The target is an alpha-ribazole phosphatase from Pseudomonadota: MPLHSLWLLRHGQSAANAGAVTAEAGASPLTELGRQQASRAALEVGRPPDLVVASPFLRARETAEPILRKWPDTPVETWPIHEFTYLSAAKCAGLDVFQRRPLADAYWQRADPHYCDGDDAESFAEFAQRLRDFDARVRALSGFVVAVGHGQFFHAYRRALAHGLATTPQWMRDFRQADLARPIENGQIVRIGPASLAHG

The starting binder is a nanobody of 119 residues: QVQLVESGGGLVQPGGSLRLSCAASGRLPSSYIINWVRQPPGKGLEWVSGIWNITGLATYADSVEGRFTIIRDNDKKMVYLQMTSLKTEDTAVYYCARTNSYSMEFEYEGQGTQVTVSS

Modelled complex:
Amino acid sequence: MPLHSLWLLRHGQSAANAGAVTAEAGASPLTELGRQQASRAALEVGRPPDLVVASPFLRARETAEPILRKWPDTPVETWPIHEFTYLSAAKCAGLDVFQRRPLADAYWQRADPHYCDGDDAESFAEFAQRLRDFDARVRALSGFVVAVGHGQFFHAYRRALAHGLATTPQWMRDFRQADLARPIENGQIVRIGPASLAHG
Amino acid sequence: QVQLVESGGGLVQPGGSLRLSCAASGRLPSSYIINWVRQPPGKGLEWVSGIWNITGLATYADSVEGRFTIIRDNDKKMVYLQMTSLKTEDTAVYYCARTNSYSMEFEYEGQGTQVTVSS
């Protein structure tokens, strides 16, 4: 049985994390602190990964850059592991993170896994399917994989490994509460070992 | 779900240019990649280009990189393929397709649009 190690790296601090308004989802760049966090994470990568996977969002791609510069022969792929986009971008246009918070709170209070906030928004059921697809793809790999992505995606994935994944209001509420209590921080690495992957 | 309808094909001479259009209707979730795939005469489908709906990040097959540009206009729910420096080997039926996130297979419903590059 081939051993493999899966590291989940949440992108460094972005302009949106620091309170800047962004016009388009996924376009927020790293701050200077975010670049330092990305460089620090690359120092922890002490041997070449067999694969680096990054979300299509700018902040994730920028966070992967120091690792790829350190290990330039490492293959890199873009996977649909971007953040949960549950609020309509049209409704959020021009809003900063603090102005979005009441909208986010209303969404999670509704806790309807099939609700879509607009044509451009993702339901929880669709988000859950991306988690299942990610899980299936990583289980088909071997060796050392670094996935560069986002706080809610990775938190939900780790929770799914521990508790199973269900598209129910209860799972949504439990996930939201856990994520608010102990979020994965910018630049944080979550290490997933073979034992965690064996339980599926 | 989204429905994709392509148009804009035609007959052009080698070295010419052509723009294909893909009209999306219905809901277009963030997880979609919108692709152009083509079927040359007597051959199977080959992937040409894709664009991530959420970011506009574009990718290209080696055979078309530098000559073709995929463009997204979310306000009009349109994706375009701008083709330049066309070659006879670009002759094909072109389809606009989404990527199925489960199987990574292409899903398309249109009849395709014929591009013929001939002297």
């Amino acid at each position: 049985m081939p051993l493999h190690s899966l590291w989940l790296l949440r992108h460094g601090q972005s302009a949106a994390n620091a309170g800047a308004v962004t016009a388009e989802a996924g376009a927020s760049p790293l701050t200077e602190l975010g670049r330092q966090q990305a460089s620090r994470a690359a120092l922890e990568v002490g041997r070449p990964p067999d694969l680096v996977v990054a979300s299509p969002f700018l902040r994730a791609r920028e966070t992967a850059e120091p690792i790829l510069r350190k290990w330039p022969d490492t293959p890199v792929e873009t996977w649909p592991i971007h953040e949960f986009t549950y609020l309509s971008a049209a409704k959020c246009a021009g809003l900063d993170v603090f102005q979005r918070r009441p909208l986010a709170d209303a969404y999670w209070q509704r806790a309807d896994p099939h609700y879509c906030d607009g044509d451009d928004a993702e339901s929880f059921a669709e988000f859950a399917q991306r988690l299942r697809d990610f899980d299936a793809r990583v289980r088909a790999l071997s060796g050392f994989v670094v996935a560069v992505g986002h706080g809610q995606f990775f938190h939900a994935y780790r929770r799914a490994l521990a508790h199973g994944l269900a598209t129910t209001p209860q799972w949504m509420r439990d996930f939201r509460q856990a994520d608010l209590a102990r979020p994965i921080e910018n630049g944080q690495i979550v290490r997933i070992g073979p034992a965690s992957l064996a339980h599926g | 779900q989204v429905q994709l309808v392509e148009s804009g094909g035609g007959l052009v001479q080698p070295g010419g240019s052509l723009r294909l259009s893909c009209a999306a209707s219905g809901r277009l979730p963030s997880s979609y990649i919108i692709n152009w795939v083509r079927q040359p005469p007597g051959k199977g489908l080959e992937w040409v280009s894709g664009i991530w709906n959420i970011t506009g990040l574009a990718t290209y097959a080696d055979s078309v990189e530098g000559r073709f540009t995929i463009i997204r206009d979310n306000d009009k729910k349109m994706v375009y393929l701008q083709m330049t420096s066309l070659k006879t080997e670009d002759t094909a039926v072109y389809y606009c397709a989404r990527t199925n996130s489960y199987s990574m297979e292409f899903e398309y419903e249109g009849q395709g649009t014929q591009v013929t590059v001939s002297s």

The site is a patchwork of loops, a short stretch of strand and neighboring helices. Target residues Pro56, Phe57, Trp79 and Pro80 offer nonpolar surface, Glu24, Asp119, Glu126 and Asp133 supply negative charge, and Arg61, Arg130 and Arg137 supply positive charge. Numbering runs sequentially along each chain, not by an antibody scheme.

Each candidate is built on the working design, the best one so far, and compared with it. All structures and binding effects here are computed, and none has been tested by experiment.

The first candidate is R27I/P29K. Binder Arg27 forms a salt bridge with target Glu126, hydrogen-bonds to the Ala121 backbone and lies against Cys116 and Asp119, while binder Pro29 rests on Glu126. Predicted binding is far weaker, and the nanobody can no longer be placed reliably. Isoleucine cannot make arginine's polar bonds, and a lysine nearby apparently does not compensate, though either replacement could be at fault.

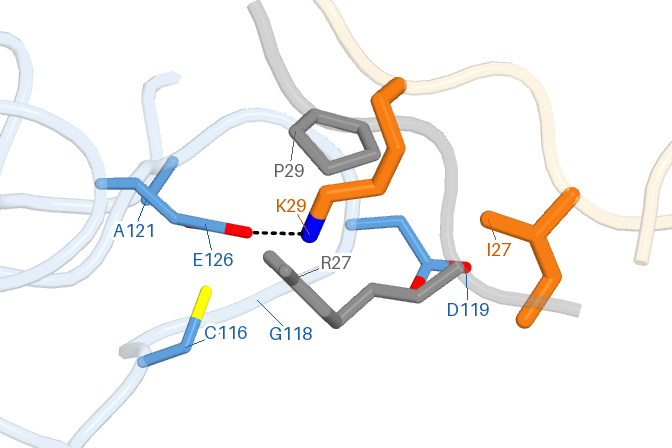
R27I/P29K, with old side chains in gray, new ones in orange, and target residues including Asp119, Ala121 and Glu126 in blue. These views use one predicted model apiece and draw its polar contacts as dashes; only those that persist from model to model count as bonds in the text.

R27Q/L57Y changes the same arginine along with binder Leu57, which sits against target Pro56 and Arg61. The calculation strongly disfavors the pair and yields no dependable complex. Glutamine can hydrogen-bond but has no charge, so the lost salt bridge is a plausible cause. The tyrosine's share cannot be separated out.

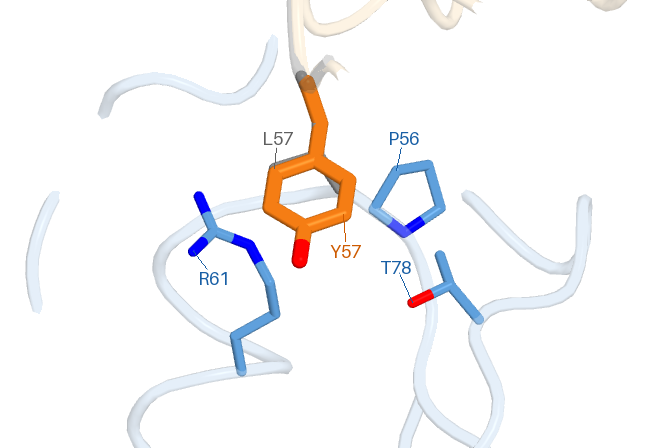
L57Y, overlaid on the earlier pose, near target Pro56, Arg61 and Thr78.

R27D alone reverses the charge of the binder residue facing target Glu126. Predicted binding is much weaker, with no trustworthy placement. This isolates position 27 as important, probably because an acid both forfeits the salt bridge and is repelled by the target's Asp119 and Glu126.

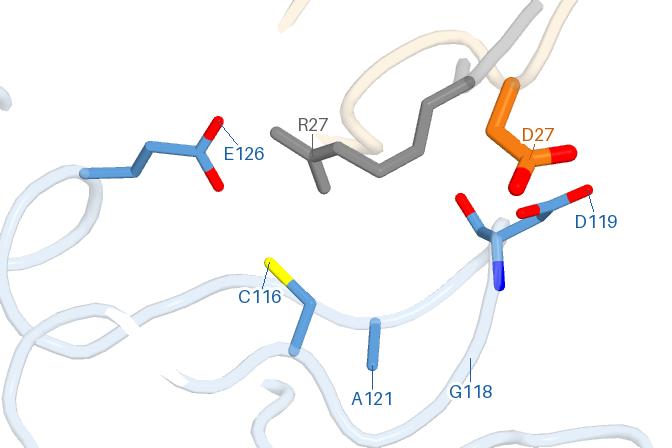
R27D, overlaid on the earlier pose, near target Asp119, Ala121 and Glu126.

W52F/I54M moves to the nonpolar part of the interface. Binder Trp52 covers target Pro56, Thr78, Trp79 and Pro80, and binder Ile54 meets target Ala25, Phe57 and His82. The candidate is heavily disfavored, and its position is uncertain. Both new residues are hydrophobic, which suggests that size and shape matter here too.

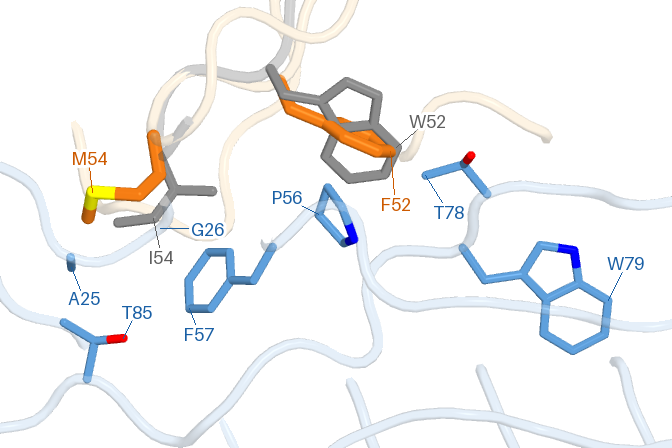
W52F/I54M among target residues including Pro56, Phe57, Thr78 and Trp79.

W52H changes only the tryptophan that spans target Pro56 and Thr78 through Pro80. Computed binding is far weaker, and no clear binding mode emerges. Histidine's smaller, more polar ring probably cannot bridge the two target segments as the broad indole does.

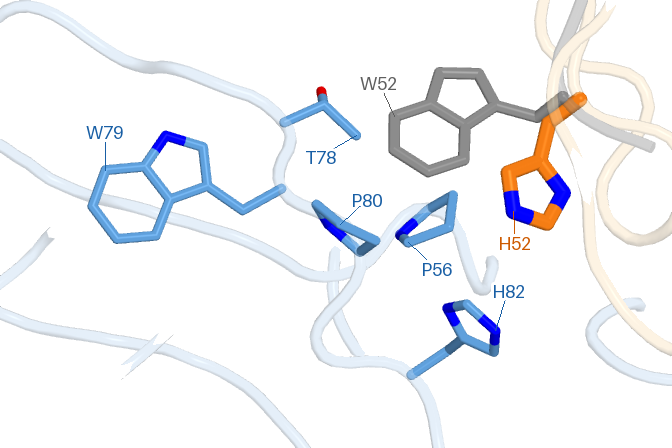
W52H, overlaid on the earlier pose, beside target Pro56, Thr78, Trp79 and Pro80.

Y102V replaces a tyrosine in the nanobody's third binding loop that only grazes target Asp133. Predicted binding is about the same, so the tyrosine stays. Valine settles against Asp133, and it seems that the large ring contributes little in this arrangement of the loop.

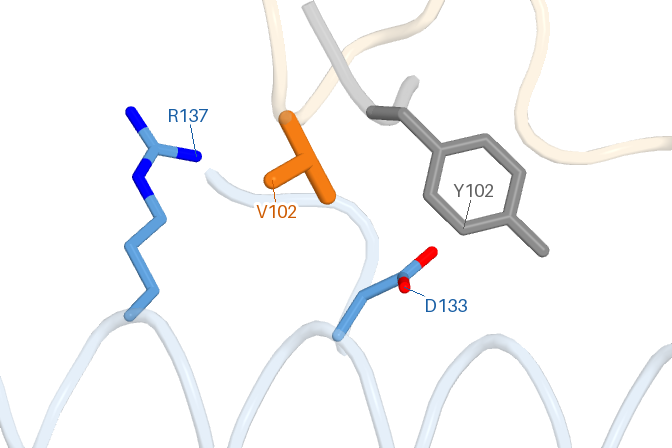
Y102V near target Asp133 and Arg137, with the old binder overlaid on the new pose.

Next door, S101G removes the binder serine that hydrogen-bonds to target Asp133. The calculation favors it, and it becomes the working design. Gly101 itself only skims target Thr78, Trp79 and Pro80, but binder Tyr102 now lies against target Trp79 and Phe134 and hydrogen-bonds to the Arg130 backbone. Glycine's small size and flexibility probably let the loop seat its neighbor, a gain that appears to outweigh the lost hydrogen bond.

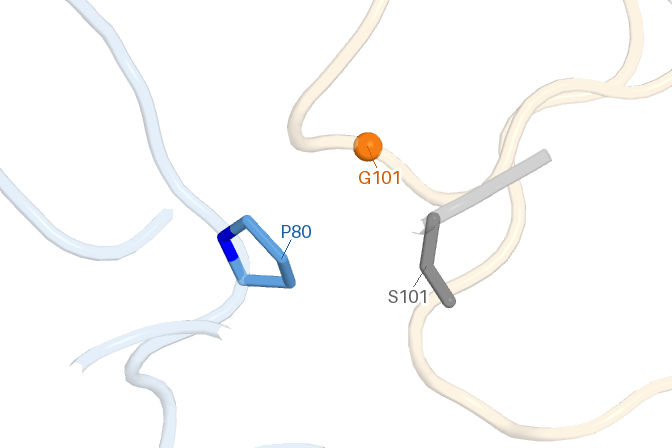
S101G near target Pro80, with the old binder overlaid on the new pose.

T55A trims a binder threonine resting on target Pro56 and Phe57. The prediction is essentially unchanged, and Thr55 is retained. Alanine reaches the same residues, so the threonine's hydroxyl and extra methyl seem dispensable here.

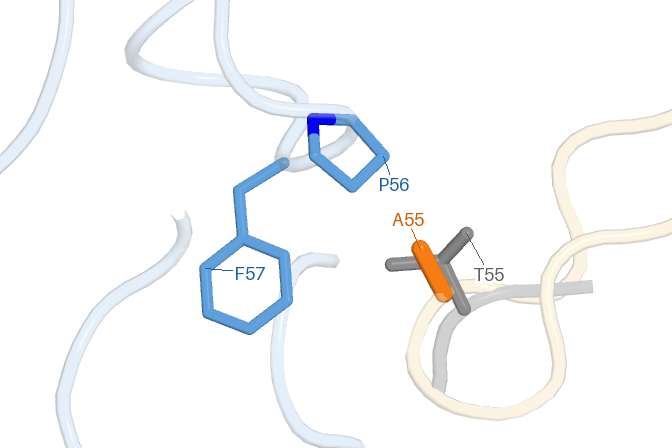
T55A beside target Pro56 and Phe57.

R27N/Y102V replaces the arginine bonded to target Glu126 and Ala121, plus the tyrosine that now meets target Trp79, Pro80, Arg130, Asp133, Phe134 and Arg137. Predicted binding is far weaker, without a reliable complex. The earlier tolerance of valine may not carry over now that the ring has more contacts to lose, but removing Arg27 could explain the result by itself.

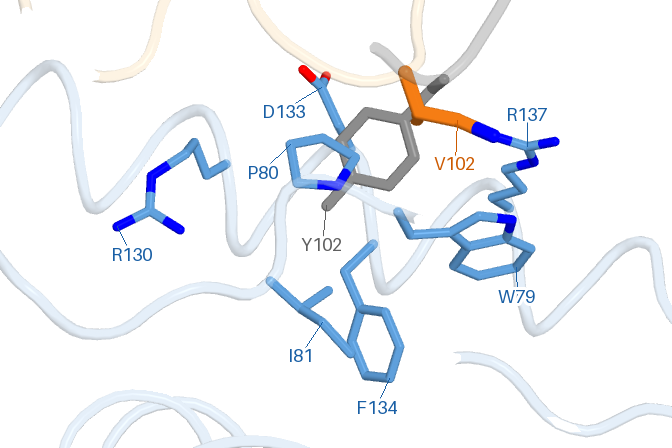
Y102V among target residues including Trp79, Arg130, Phe134 and Arg137.

L57N/G101L alters the binder leucine on target Pro56 and Arg61 and the glycine close to target Pro80. It is strongly disfavored, leaving the nanobody's placement unresolved. Asparagine may suit the nonpolar contact poorly, and leucine may crowd the loop. Either or both could be responsible.

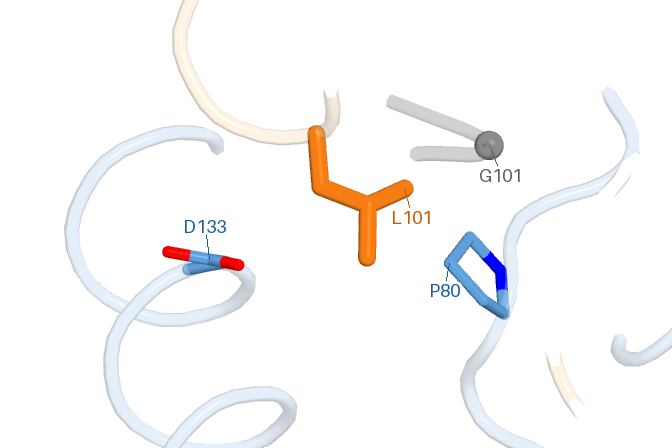
G101L, overlaid on the earlier pose, near target Pro80 and Asp133.

L57Y/M104R changes that same leucine on target Pro56 and Arg61, together with binder Met104, which has no consistent partner. Predicted binding is stronger, and both replacements enter the working design. Tyr57 keeps the leucine's contacts and extends to target Thr78, while Arg104 forms a salt bridge with target Glu77. Elsewhere, binder Ser30 meets target His82, and binder Thr55 hydrogen-bonds to the backbone of target Ala25. Wider coverage and the new charge pair are both plausible contributors, though neither is isolated.

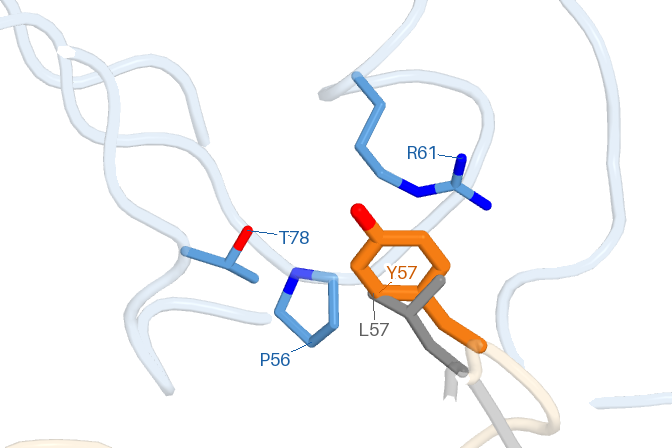
L57Y beside target Pro56, Arg61 and Thr78.

R27D/G101Y puts an acid in place of the arginine paired with target Glu126, and a large ring in place of the glycine near target Thr78 and Pro80. The calculation disfavors it by a wide margin and gives no convincing arrangement. R27D was already very costly alone, so this says little about tyrosine at 101.

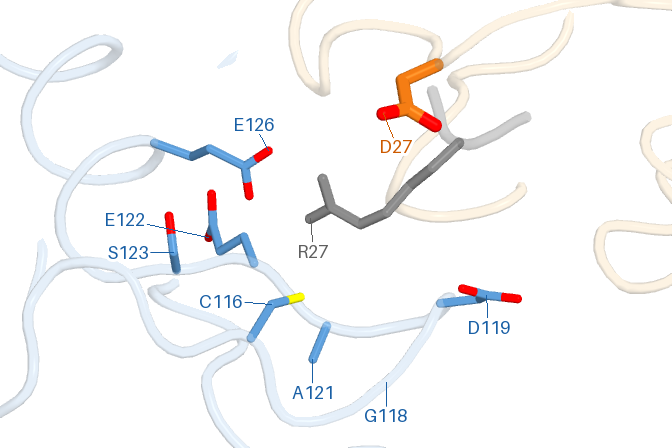
R27D among target residues including Asp119, Glu122 and Glu126.

I54R/Y102D replaces binder Ile54, now against target Phe57, His82 and Thr85, and the tyrosine lying on target Trp79 and Phe134. Modeled binding is much weaker, and the complex is poorly defined. Burying charges on largely nonpolar surfaces is probably expensive, and aspartate at 102 may also be repelled by target Asp133.

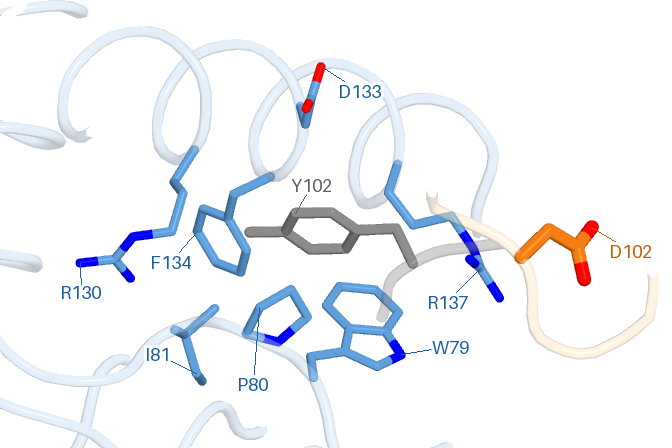
Y102D, overlaid on the earlier pose, near target Trp79, Asp133, Phe134 and Arg137.

Y57G/Y102W exchanges the binder tyrosine on target Pro56, Arg61 and Thr78, and the one on target Trp79 and Phe134. It is strongly disfavored. Trp102 keeps much of the tyrosine's footprint, adds target Ile81 and hydrogen-bonds to Asp133 in place of the Arg130 backbone. Gly57, however, has no lasting contact, binder Trp52 loses target Trp79, and binder Thr55 loses its bond to target Ala25. Stripping position 57 is a likely cause, although the bulkier ring at 102 could also shift the interface.

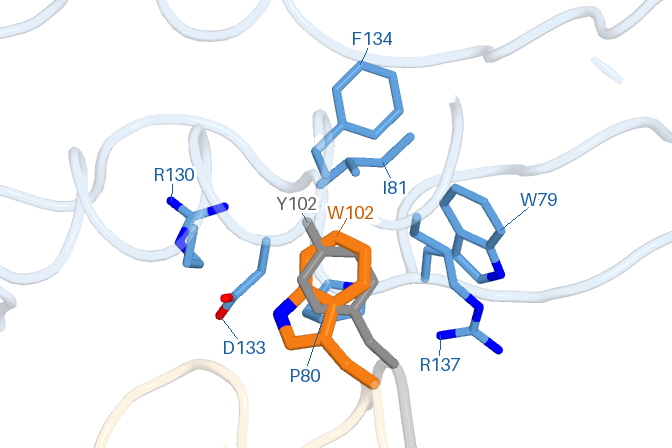
Y102W among target residues including Trp79, Ile81, Asp133 and Phe134.

Y57L/Y102F acts on the same two tyrosines, with the same starting contacts. Predicted binding holds roughly level, and the working design keeps both tyrosines. Leu57 covers target Pro56 and Arg61 but not Thr78. Phe102 occupies much the same surface as tyrosine, without the hydrogen bond to target Arg130. Binder Arg27 gains contact with target Asp119, while binder Thr55 loses its bond to target Ala25. The ring at 102 seems to matter more than its hydroxyl, though the two replacements could offset each other.

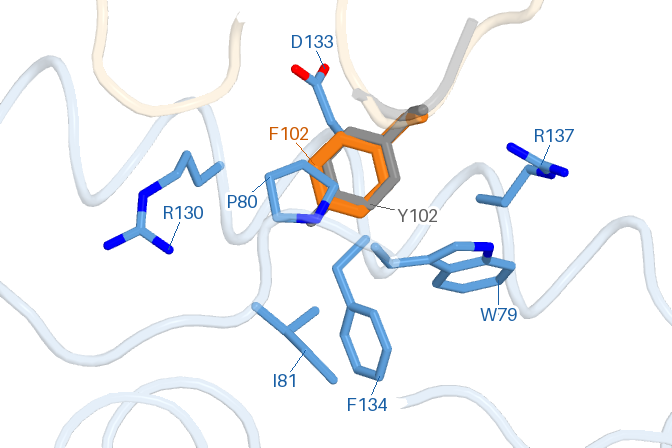
Y102F among target residues including Trp79, Pro80, Arg130 and Phe134.

G56L/G101N gives side chains to two binder glycines, the first brushing target Glu24 and the second target Thr78 and Pro80. Predicted binding is weaker. Leu56 rests on Glu24, and Asn101 meets Pro80 and hydrogen-bonds to target Arg137, but binder Tyr102 loses target Phe134 and its bond to the Arg130 backbone. Those contacts arrived with S101G, which suggests that a side chain at 101 unseats the tyrosine even when it makes contacts of its own.

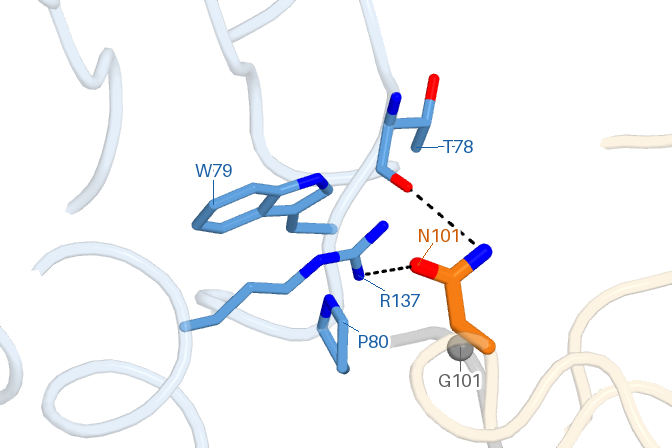
G101N beside target Thr78, Trp79, Pro80 and Arg137.

W52G/Y57E replaces the two binder aromatics that share target Pro56 and Thr78. The calculation heavily disfavors it. Neither new residue holds a stable contact, binder Thr55 loses its bond to target Ala25, and binder Tyr102 loses its hold on target Phe134 and its bond to Arg130. This aromatic patch may therefore help position the neighboring loop as well as bury surface.

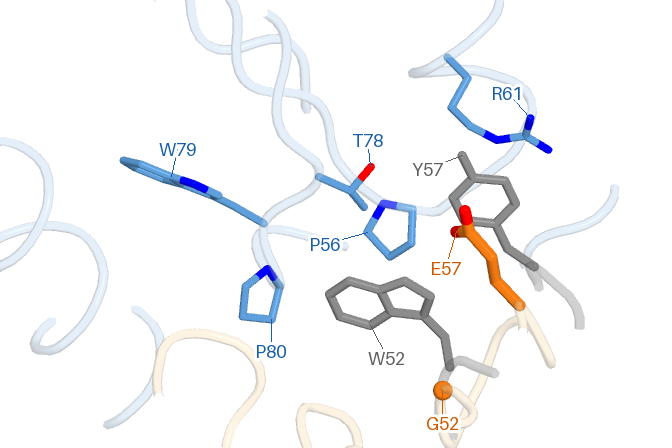
W52G/Y57E near target Pro56, Arg61, Thr78, Trp79 and Pro80.

I33T/N53P changes two binder residues that have no regular contact with the target. Predicted binding is stronger, and the pair is carried forward. Neither new residue engages the target steadily either. Binder Arg27 gains contact with target Asp119, while binder Ile54 loses target His82 and binder Thr55 loses its bond to target Ala25. These contacts do not explain the gain. Proline might stiffen the loop beside binder Trp52, but that is conjecture.

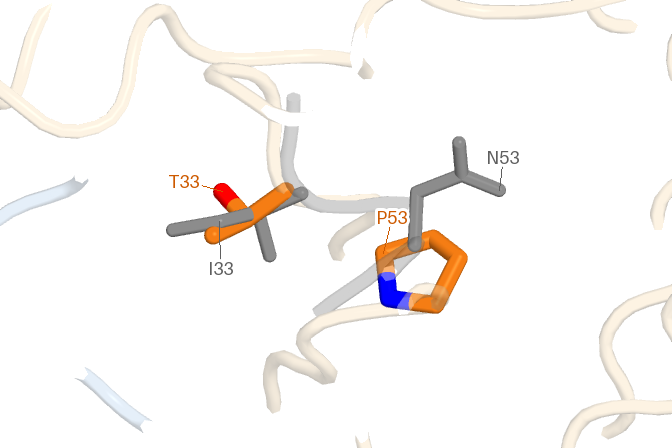
I33T/N53P, with no target residue close enough to be drawn.

That candidate is the best overall, combining I33T/N53P/L57Y/S101G/M104R, and its predicted binding is far stronger than that of the start, in a confidently modeled complex. Its sequence is: QVQLVESGGGLVQPGGSLRLSCAASGRLPSSYTINWVRQPPGKGLEWVSGIWPITGYATYADSVEGRFTIIRDNDKKMVYLQMTSLKTEDTAVYYCARTNGYSREFEYEGQGTQVTVSS

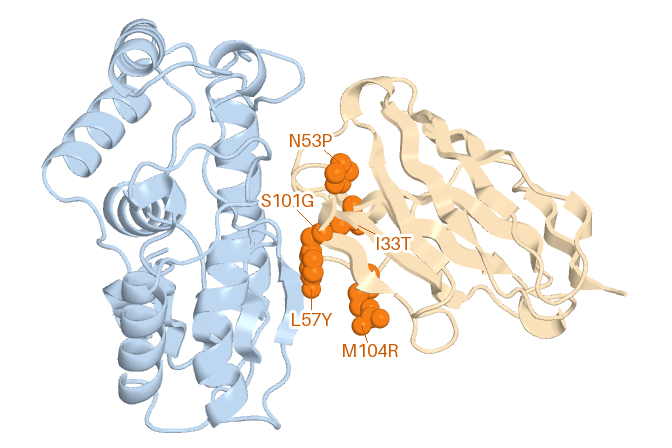
The whole final complex, with the target in pale blue, the binder in pale orange and side chains that differ from the start as orange spheres.

Against this target, the predictions favor a binder built around three anchors. Position 27 calls for arginine, which pairs with target Glu126 and bonds to the Ala121 backbone. Position 52 calls for tryptophan, broad enough to reach from target Pro56 to Pro80. Position 102 suits tyrosine or phenylalanine against target Trp79 and Phe134, with glycine at binder position 101 apparently letting the ring settle there.

Around those anchors, the favored binder has isoleucine at 54, a small residue such as threonine or alanine at 55, and tyrosine or leucine at 57. Binder Arg72 and Lys77 form salt bridges with target Glu24 and Asp119, though neither is varied. Binder Thr33 and Pro53 are supported only as a pair, and Arg104 only alongside Tyr57, with its salt bridge not among the final design's contacts.

The calculations argue most directly against an acid at 27 and histidine at 52, and every candidate that gives up Arg27 or Trp52 is strongly disfavored. With less certainty, because the replacements come in pairs, they also argue against charges at 54 and 102, glycine, asparagine or glutamate at 57, and added bulk at 101.